# A nanobody against a glycine cleavage H protein, swap by swap

The surface this nanobody covers is a stretch of β-strands bearing small hydrophobic side chains, bordered by polar residues, loops and a helix. It belongs to the probable glycine cleavage system H protein of Candidatus Methanomassiliicoccus intestinalis.

Target sequence: MADGNEVRDDRYYSKTHEWILIEGDTAKIGMTDYAQEQMSELVYAELPAVGKKYQQGDLFGQVESIKTVAAVNCPADCEVMEINSEIMNDPLIINQSPYDKGWFAVVKIDKPDLSNLLNPEEYRKHIGL

Starting nanobody: DVQLVESGGGLVQPGGSLRLSCAASGRVVRLMATGWFRQAPGKEREFVVAIRPDDNTEDAVSLEGRFTISRDNAKNTVYLQINSLRPEDTAVYYCASILGGLFIERFDEDDVDYWGQGTLVTVSS

Backbone model:
């Protein structure tokens, strides 16, 4: 199980604890190790709709634990190309592997606006590291 | 897009009570932190009280517990109960929301994502 303090150096982060890993004109989106630790064990994940376009800040999905629910906010303007059905079947994958197996969606992007996103060092400071 | 609409303001007598409502649309109130600020004439807007998705609340210490927040998820509405009203409580009361509000340490004006238009509370003498 991840310890809540891991921050990967290859991606950008939102202040609301989503990550986006940009690979050319596509990207993967998920929630951070910090966020999964704060939620405790997840029991439900709702993912975006394939083919739908989202703007930065839109409600992109949600996750639930036995205690509470949290929104997953879209970190950048995008169009959803693929979703990770594995985490709908087993949301604990997000707790166990937030940056690798626990991705939410693969999206198409076009010149994303990174000015509202945090680089890894900024995100470490954001979560008190 | 989230919209917040306050209601319930008006003229009240000192010592009375008033309940303000903040009806939300565009996002369920369970998925955001929601709170209240107020602004008296000629003063800076100040924090009153907030509630988070996990039902934890935060209130301004200076208000001596006279302000209580609650959330009705079925109506997608947040309420502010104001008791023992005083003339200095006269202000425009604003509903505010923070989208990442489960994970914040405090309900800070600089982090507010959406504001309502405000509702006026006047406490007469």
């Amino acid at each position: 199980m991840a310890d809540g303090n891991e921050v990967r150096d290859d991606r950008y982060y939102s202040k609301t604890h989503e990550w986006i890993l940009i690979e050319g004109d596509t990207a993967k989106i998920g929630m951070t190790d910090y966020a999964q630790e704060q939620m405790s064990e997840l029991v439900y994940a709702e993912l975006p709709a394939v083919g739908k376009k989202y703007q930065q800040g839109d409600l992109f999905g949600q996750v639930e634990s036995i205690k509470t629910v949290a929104a997953v906010n879209c970190p950048a303007d995008c169009e959803v190309m693929e979703i990770n059905s594995e985490i709908m079947n087993d949301p604990l994958i997000i707790n166990q592997s937030p940056y690798d197996k626990g991705w939410f969606a693969v999206v198409k992007i076009d010149k994303p606006d990174l000015s509202n996103l945090l680089n890894p060092e900024e995100y470490r400071k954001h979560i008190g590291l | 897009d989230v919209q917040l609409v306050e209601s319930g303001g008006g003229l009240v007598q000192p010592g009375g009570s008033l309940r303000l409502s903040c009806a939300a649309s565009g996002r369920v109130v369970r998925l955001m932190a929601t709170g209240w600020f107020r602004q008296a004439p000629g003063k800076e807007r100040e924090f009153v009280v907030a509630i988070r998705p996990d039902d934890n609340t935060e209130d301004a210490v200076s208000l001596e517990g006279r302000f209580t927040i609650s959330r009705d998820n079925a109506k997608n509405t947040v309420y502010l109960q104001i008791n023992s009203l005083r003339p200095e409580d006269t202000a425009v009361y604003y509903c505010a929301s923070i989208l990442g509000g489960l994970f914040i340490e405090r309900f800070d004006e600089d982090d507010v994502d959406y504001w309502g238009q405000g509702t006026l509370v006047t406490v007469s003498s």

Numbering runs sequentially along each chain and follows no antibody scheme. All structures and effects of swaps described here are computed, not measured.

At the start, CDR1 lies across the strands, with its Leu31 against target Leu59, Val69, Ala70 and Ala71. From CDR3, Phe103 reaches the helix and Asp113 forms a salt bridge with target Lys15. Each variant is built on the best design so far, called the template.

## 1. M32Y

Met32, in the binder's CDR1, has no lasting contact with the target. The prediction marks M32Y as probably a better binder, and it becomes the template.

Tyr32 rests on target Ala71 and hydrogen-bonds to Asn73. A rigid ring with a polar tip plausibly suits this small hydrophobic patch beside an amide. The gain may also involve the binder's arginines: Arg27 leaves target Gly57, Leu59 and Asn73 for Glu46 and Gln62, while Arg30 pairs with target Glu64.

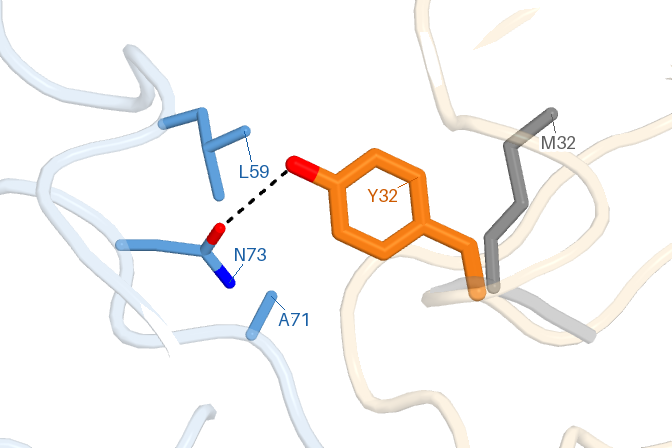
M32Y, with the old side chain in gray, the new one in orange, and target Leu59, Ala71 and Asn73 in blue. Throughout, dashed lines are the polar contacts of just the one model drawn; some don't hold up in repeat predictions, and the text doesn't count them.

## 2. P53W

Pro53 in CDR2 only grazes target Thr68 and Val69. When P53W is introduced into the template, predicted binding is weakened, so proline stays.

Trp53 spreads over target Glu64, Lys67, Thr68 and Val69, but the nanobody shifts, and its Leu31 comes off target Leu59 and Gln62. The bulky indole seems to win local contact at the expense of CDR1's fit.

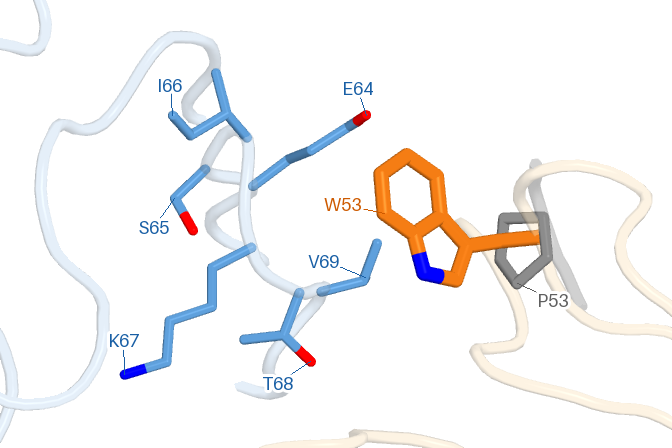
P53W near target Glu64, Lys67, Thr68 and Val69, with the old binder superposed on the new pose.

## 3. L102S/F103Y

In CDR3, Leu102 leans on target Thr68, and Phe103 nestles among target His17, Ala35, Gln38, Met39 and Ala70. The computed consequence of L102S/F103Y is strengthened binding, and both swaps are carried forward.

Ser102 hydrogen-bonds to the backbone of target Val69 and touches Ala70, while Tyr103 keeps the old ring's partners. The binder's Arg27 returns to its starting contacts, and Arg30 loses its salt bridge. A small hydroxyl reaching the strand backbone is an attractive explanation, but the two swaps cannot be credited separately.

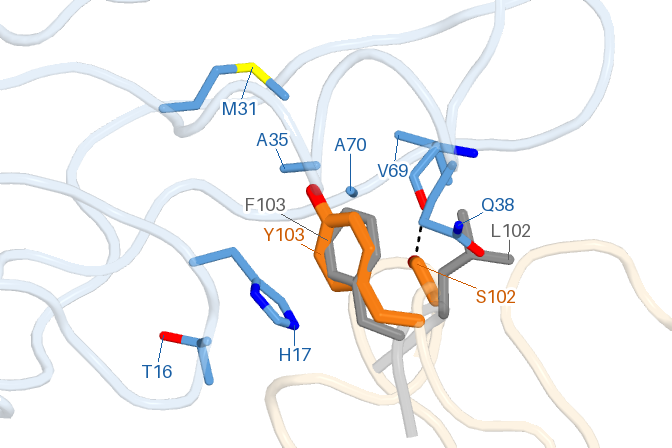
L102S/F103Y among target His17, Ala35, Gln38, Val69 and Ala70.

## 4. R27L

Arg27 in CDR1 lies on target Leu59 and hydrogen-bonds to Asn73 and the Gly57 backbone. R27L leaves the predicted hold on the target far looser, and the template is unchanged.

The variant has no reliable placement, so there are no new contacts to read. Leucine is shorter and its side chain cannot donate hydrogen bonds, which likely deprives this template of a polar anchor.

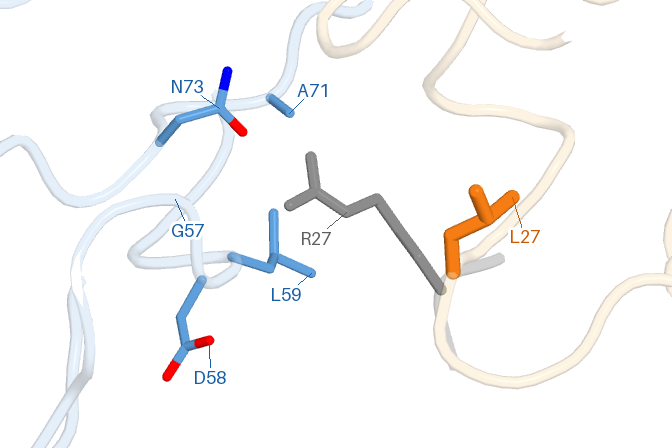
R27L superposed on the template's pose, near target Gly57, Leu59 and Asn73.

## 5. V28S/D54N/D55G/L99A

The binder's Val28 and Asp55 make no consistent contact. Its Asp54 sits against target Thr68 and bonds to it through the binder backbone, while Leu99 in CDR3 brushes target Thr16, Gly57 and Asn73. Following V28S/D54N/D55G/L99A, the complex is predicted to be more stable, and this variant becomes the template.

Asn54 stays on target Thr68 and hydrogen-bonds to the Lys67 backbone. The new Ser28 and Gly55 remain uninvolved, and Ala99 is marginal. In CDR1, Arg30 bonds to target Gln62, Tyr32 renews its contacts with target Ala71 and Asn73, and Arg27 releases target Gly57 and Leu59. The binder's Asp1 also moves away from the like charge of target Asp58. Shedding acidic residues may help against this acidic target, though no swap is isolated.

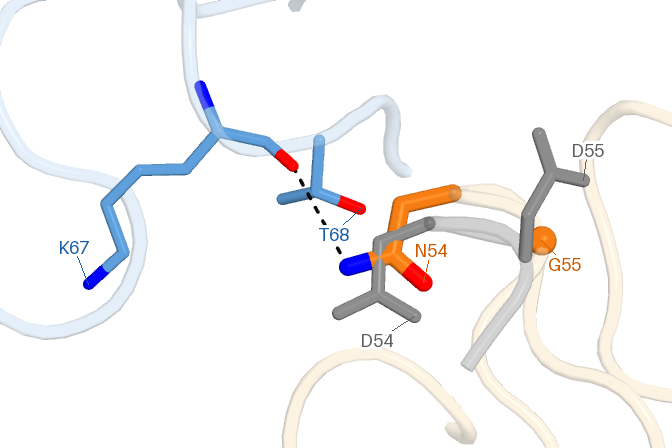
D54N/D55G beside target Lys67 and Thr68.

## 6. A33G/E105D

Neither Ala33 in CDR1 nor Glu105 in CDR3 holds on to the target. A33G/E105D is computed to be probably a neutral change, and it is not adopted.

The replacements make no lasting contact either, so shortening these side chains presumably removes nothing the interface uses.

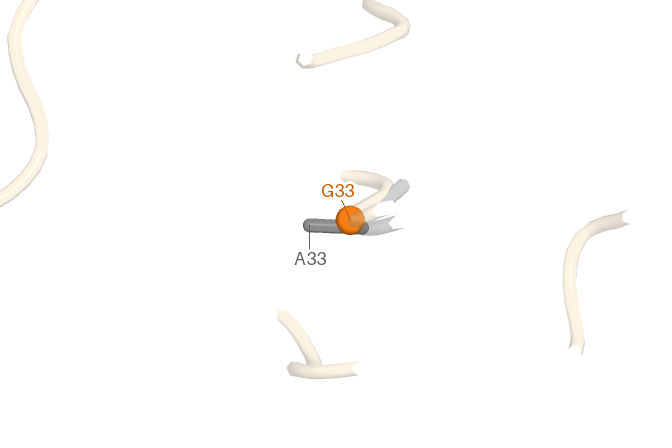
A33G, with no target residue near enough to draw.

## 7. E105D

Here the binder's Glu105, which has no regular target partner, changes alone. With E105D introduced into the template, predicted binding is left essentially unchanged, and glutamate stays.

Asp105 keeps the charge and is equally uninvolved, which argues against opposing effects having cancelled in the previous variant.

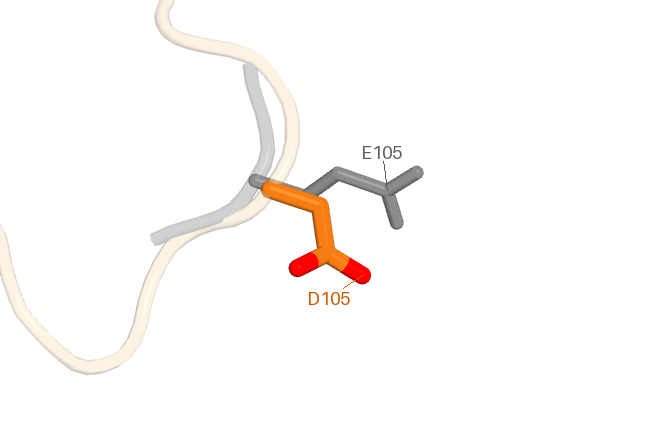
E105D, with no target residue within drawing range.

## 8. R30S/Y32S/P53V/S102M

The binder's Arg30 bonds to target Gln62 and Glu64, and its Tyr32 covers target Leu59, Ala71 and Asn73. Its Pro53 and Ser102 both meet target Val69, by packing and by a hydrogen bond to the backbone respectively. The expected consequence of R30S/Y32S/P53V/S102M is greatly weakened binding, and the template stands.

No dependable arrangement of the complex emerges. Giving up a salt bridge, an aromatic ring and a bonding hydroxyl together is probably too much, though their shares are unknown.

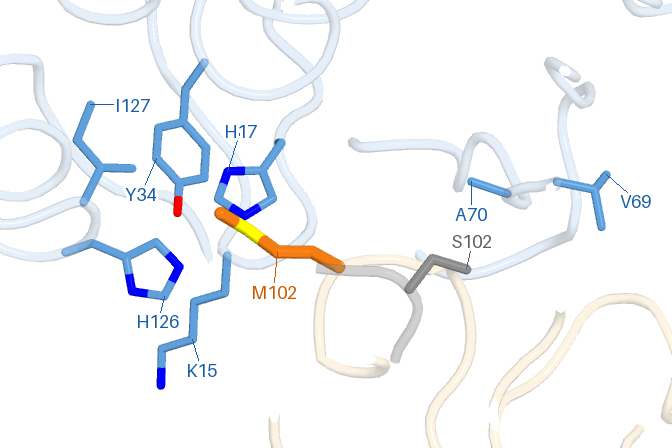
S102M overlaid on the template's pose, near target His17, Tyr34, Val69 and Ala70.

## 9. P53K/N54S/A99S/S102A

The binder's Pro53, Asn54 and Ser102 line the target from Lys67 to Val69, while its Ala99 skims target Thr16 and Asn73. P53K/N54S/A99S/S102A leaves the modelled hold much looser and is discarded.

The nanobody's position is uncertain even though CDR1 is unaltered. Alanine lacks the hydroxyl of binder Ser102, and lysine may fit poorly where proline met a hydrophobic side chain. Either could contribute, as could the other swaps.

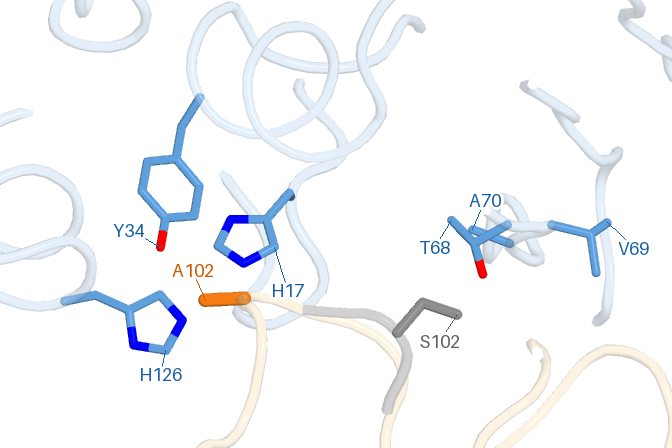
S102A placed in the template's pose, beside target Thr68, Val69 and Ala70.

## 10. Y32R/N54G/S102R/Y103F

The binder's Tyr32, Asn54 and Ser102 hydrogen-bond to target Asn73, Lys67 and Val69 respectively, and its Tyr103 lies against the helix. Following Y32R/N54G/S102R/Y103F, the complex is predicted to be far less stable, so none is kept.

There is no trustworthy pose to inspect. Phenylalanine occupied binder position 103 in earlier templates with the same contacts as tyrosine, so suspicion falls more on the long, charged arginines and the lost asparagine.

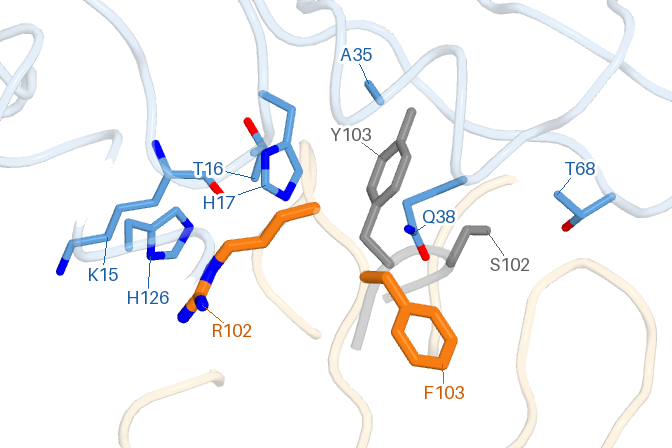
S102R/Y103F superposed on the template's pose, among target His17, Ala35, Gln38 and Thr68.

## 11. R106D

Arg106 in CDR3 has no persistent target contact. The prediction reads R106D as probably neutral, and the template keeps arginine.

Asp106 finds no partner either. Tolerance of a full charge reversal suggests that this position lies outside the working interface.

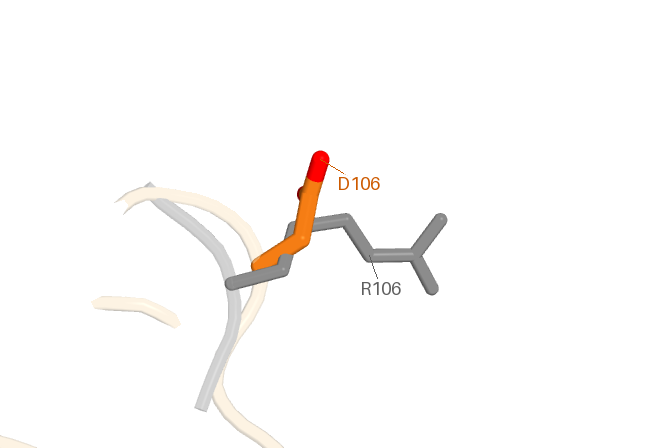
R106D, with no target residue close enough to show.

## 12. P53L/N54L/G100N/S102I

The binder's Pro53 and Ser102 engage target Val69, its Asn54 meets target Lys67 and Thr68, and its Gly100 just reaches target Thr16. When P53L/N54L/G100N/S102I is introduced, computed binding is sharply weakened, and the template is retained.

The variant cannot be placed with any certainty. Leucine and isoleucine cannot reproduce the side-chain hydrogen bonds of asparagine and serine, so hydrophobic bulk is probably a poor match for this exposed target backbone.

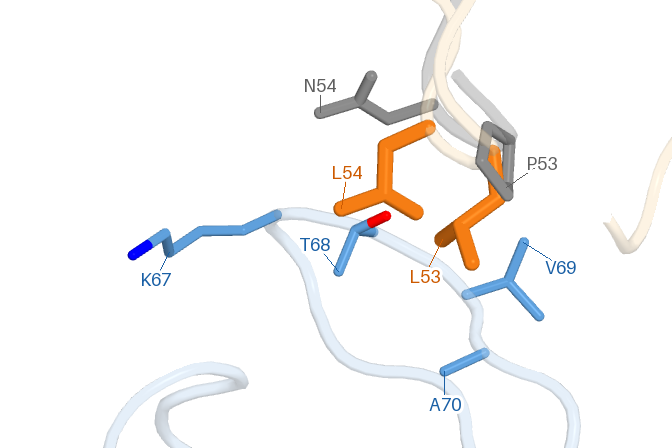
P53L/N54L overlaid on the template's pose, along target Lys67, Thr68, Val69 and Ala70.

## 13. A33G

The binder's Ala33 follows Tyr32 but has no sustained contact of its own. A33G alone leaves the predicted hold about as it was, and alanine stays.

Gly33 likewise engages nothing. In agreement with variant 6, the methyl group appears dispensable.

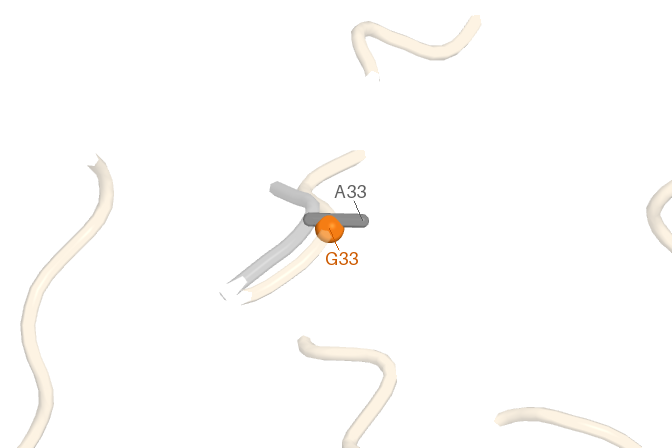
A33G, with the target too distant to be drawn.

## 14. Y32M/A33S/S102L/Y103L

The binder's Tyr32 covers target Leu59, Ala71 and Asn73, while its Ala33 is uninvolved. In CDR3, Ser102 bonds to target Val69, and Tyr103 sits between target His17, Ala70 and the helix. Following Y32M/A33S/S102L/Y103L, the modelled complex is much less stable, and the variant is set aside.

Met32 and Leu103 make no lasting contact, although Leu102 finds target Met39 and Ala70. The binder's Arg27 resumes its starting contacts, but its Arg30, Pro53 and Asn54 lose their links to target Gln62, Val69 and Lys67 respectively. Aliphatic side chains seem unable to stand in for the rings, though the serine is lost at the same time.

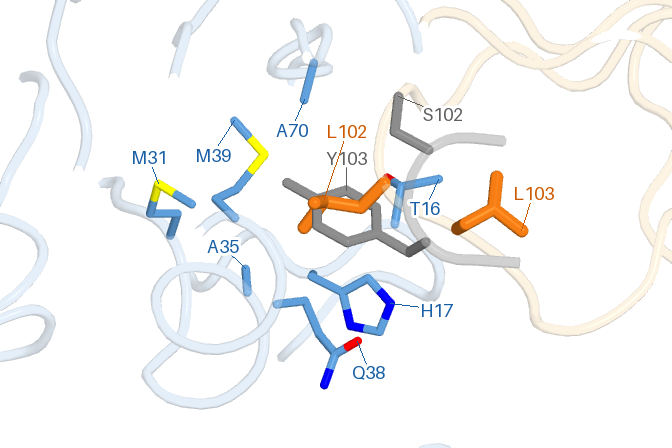
S102L/Y103L with target His17, Ala35, Gln38, Met39 and Ala70.

## 15. L31T/Y32R/A99T/S102A

In CDR1, Leu31 rests on target Leu59 and Gln62, and Tyr32 extends that cover to target Ala71 and Asn73. In CDR3, Ala99 is peripheral and Ser102 bonds to target Val69. The predicted consequence of L31T/Y32R/A99T/S102A is a far less stable complex, and the template stands.

No well-defined binding mode results. Threonine and arginine probably cover the hydrophobic patch poorly, and the serine hydroxyl is again missing.

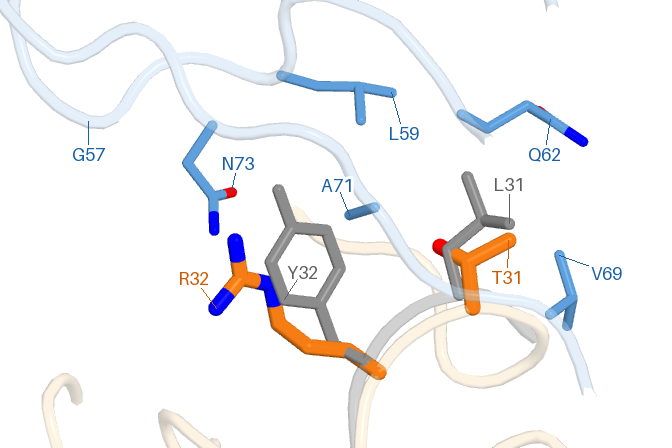
L31T/Y32R placed in the template's pose, over target Leu59, Gln62, Ala71 and Asn73.

## 16. L31E/Y32V/S102N/Y103E

The binder's Leu31 and Tyr32 share target Leu59, its Ser102 holds the backbone of target Val69, and its Tyr103 occupies the site beside the helix. By the prediction, L31E/Y32V/S102N/Y103E is probably a much worse binder, and it is not adopted.

Its pose is too uncertain to interpret. Burying carboxylates where leucine and tyrosine packed should be costly, and valine has neither the reach nor the hydroxyl of the binder's Tyr32.

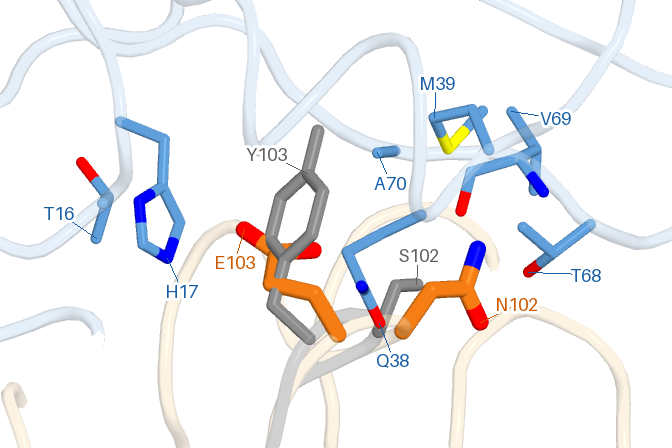
S102N/Y103E superposed on the template's pose, near target His17, Gln38, Met39 and Val69.

## The best design and what the target wants

Variant 5 is the best overall, carrying V28S/M32Y/D54N/D55G/L99A/L102S/F103Y. It is predicted to bind far better than the starting nanobody, with a confidently modelled interface.

Final sequence: DVQLVESGGGLVQPGGSLRLSCAASGRSVRLYATGWFRQAPGKEREFVVAIRPNGNTEDAVSLEGRFTISRDNAKNTVYLQINSLRPEDTAVYYCASIAGGSYIERFDEDDVDYWGQGTLVTVSS

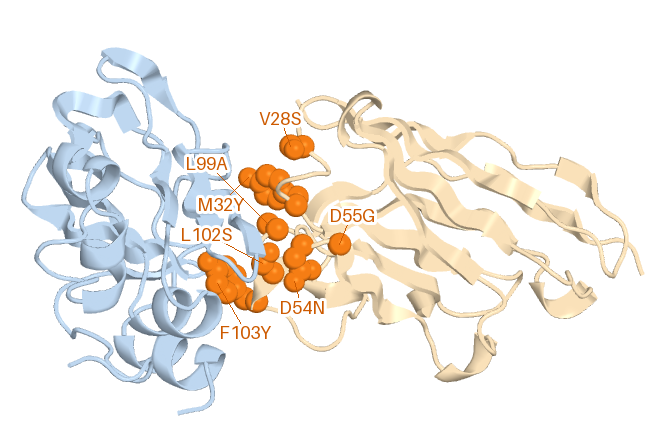
The final complex, with the target in pale blue, the binder in pale orange and side chains that differ from the start as orange spheres.

The predictions favor aromatic rings at binder positions 32 and 103. Tyrosine at 32, the only improvement traced to a single swap, covers target Leu59 and Ala71 and bonds to Asn73, with the binder's hydrophobic Leu31 alongside. At 103, tyrosine or phenylalanine fits among target His17, Ala35, Gln38, Met39 and Ala70.

Along target Lys67 to Val69, they favor compact binder residues: proline at 53 for packing, and asparagine at 54 and serine at 102 for bonds to the backbone. Every variant that replaces Ser102 fares far worse, although always in company with other swaps.

At the polar rim, they favor arginine in CDR1. Arg30 pairs with target Gln62 and Glu64 in the final design. Arg27 matters greatly in an earlier template, but is not among the final contacts.

Binder positions 33, 105 and 106 tolerate the swaps tried singly, without gain. The predictions argue against tryptophan at 53 and, less directly because those swaps come in groups, against losing either ring, putting charge on the hydrophobic patches, or replacing the small polar residues that bond to the target's backbone.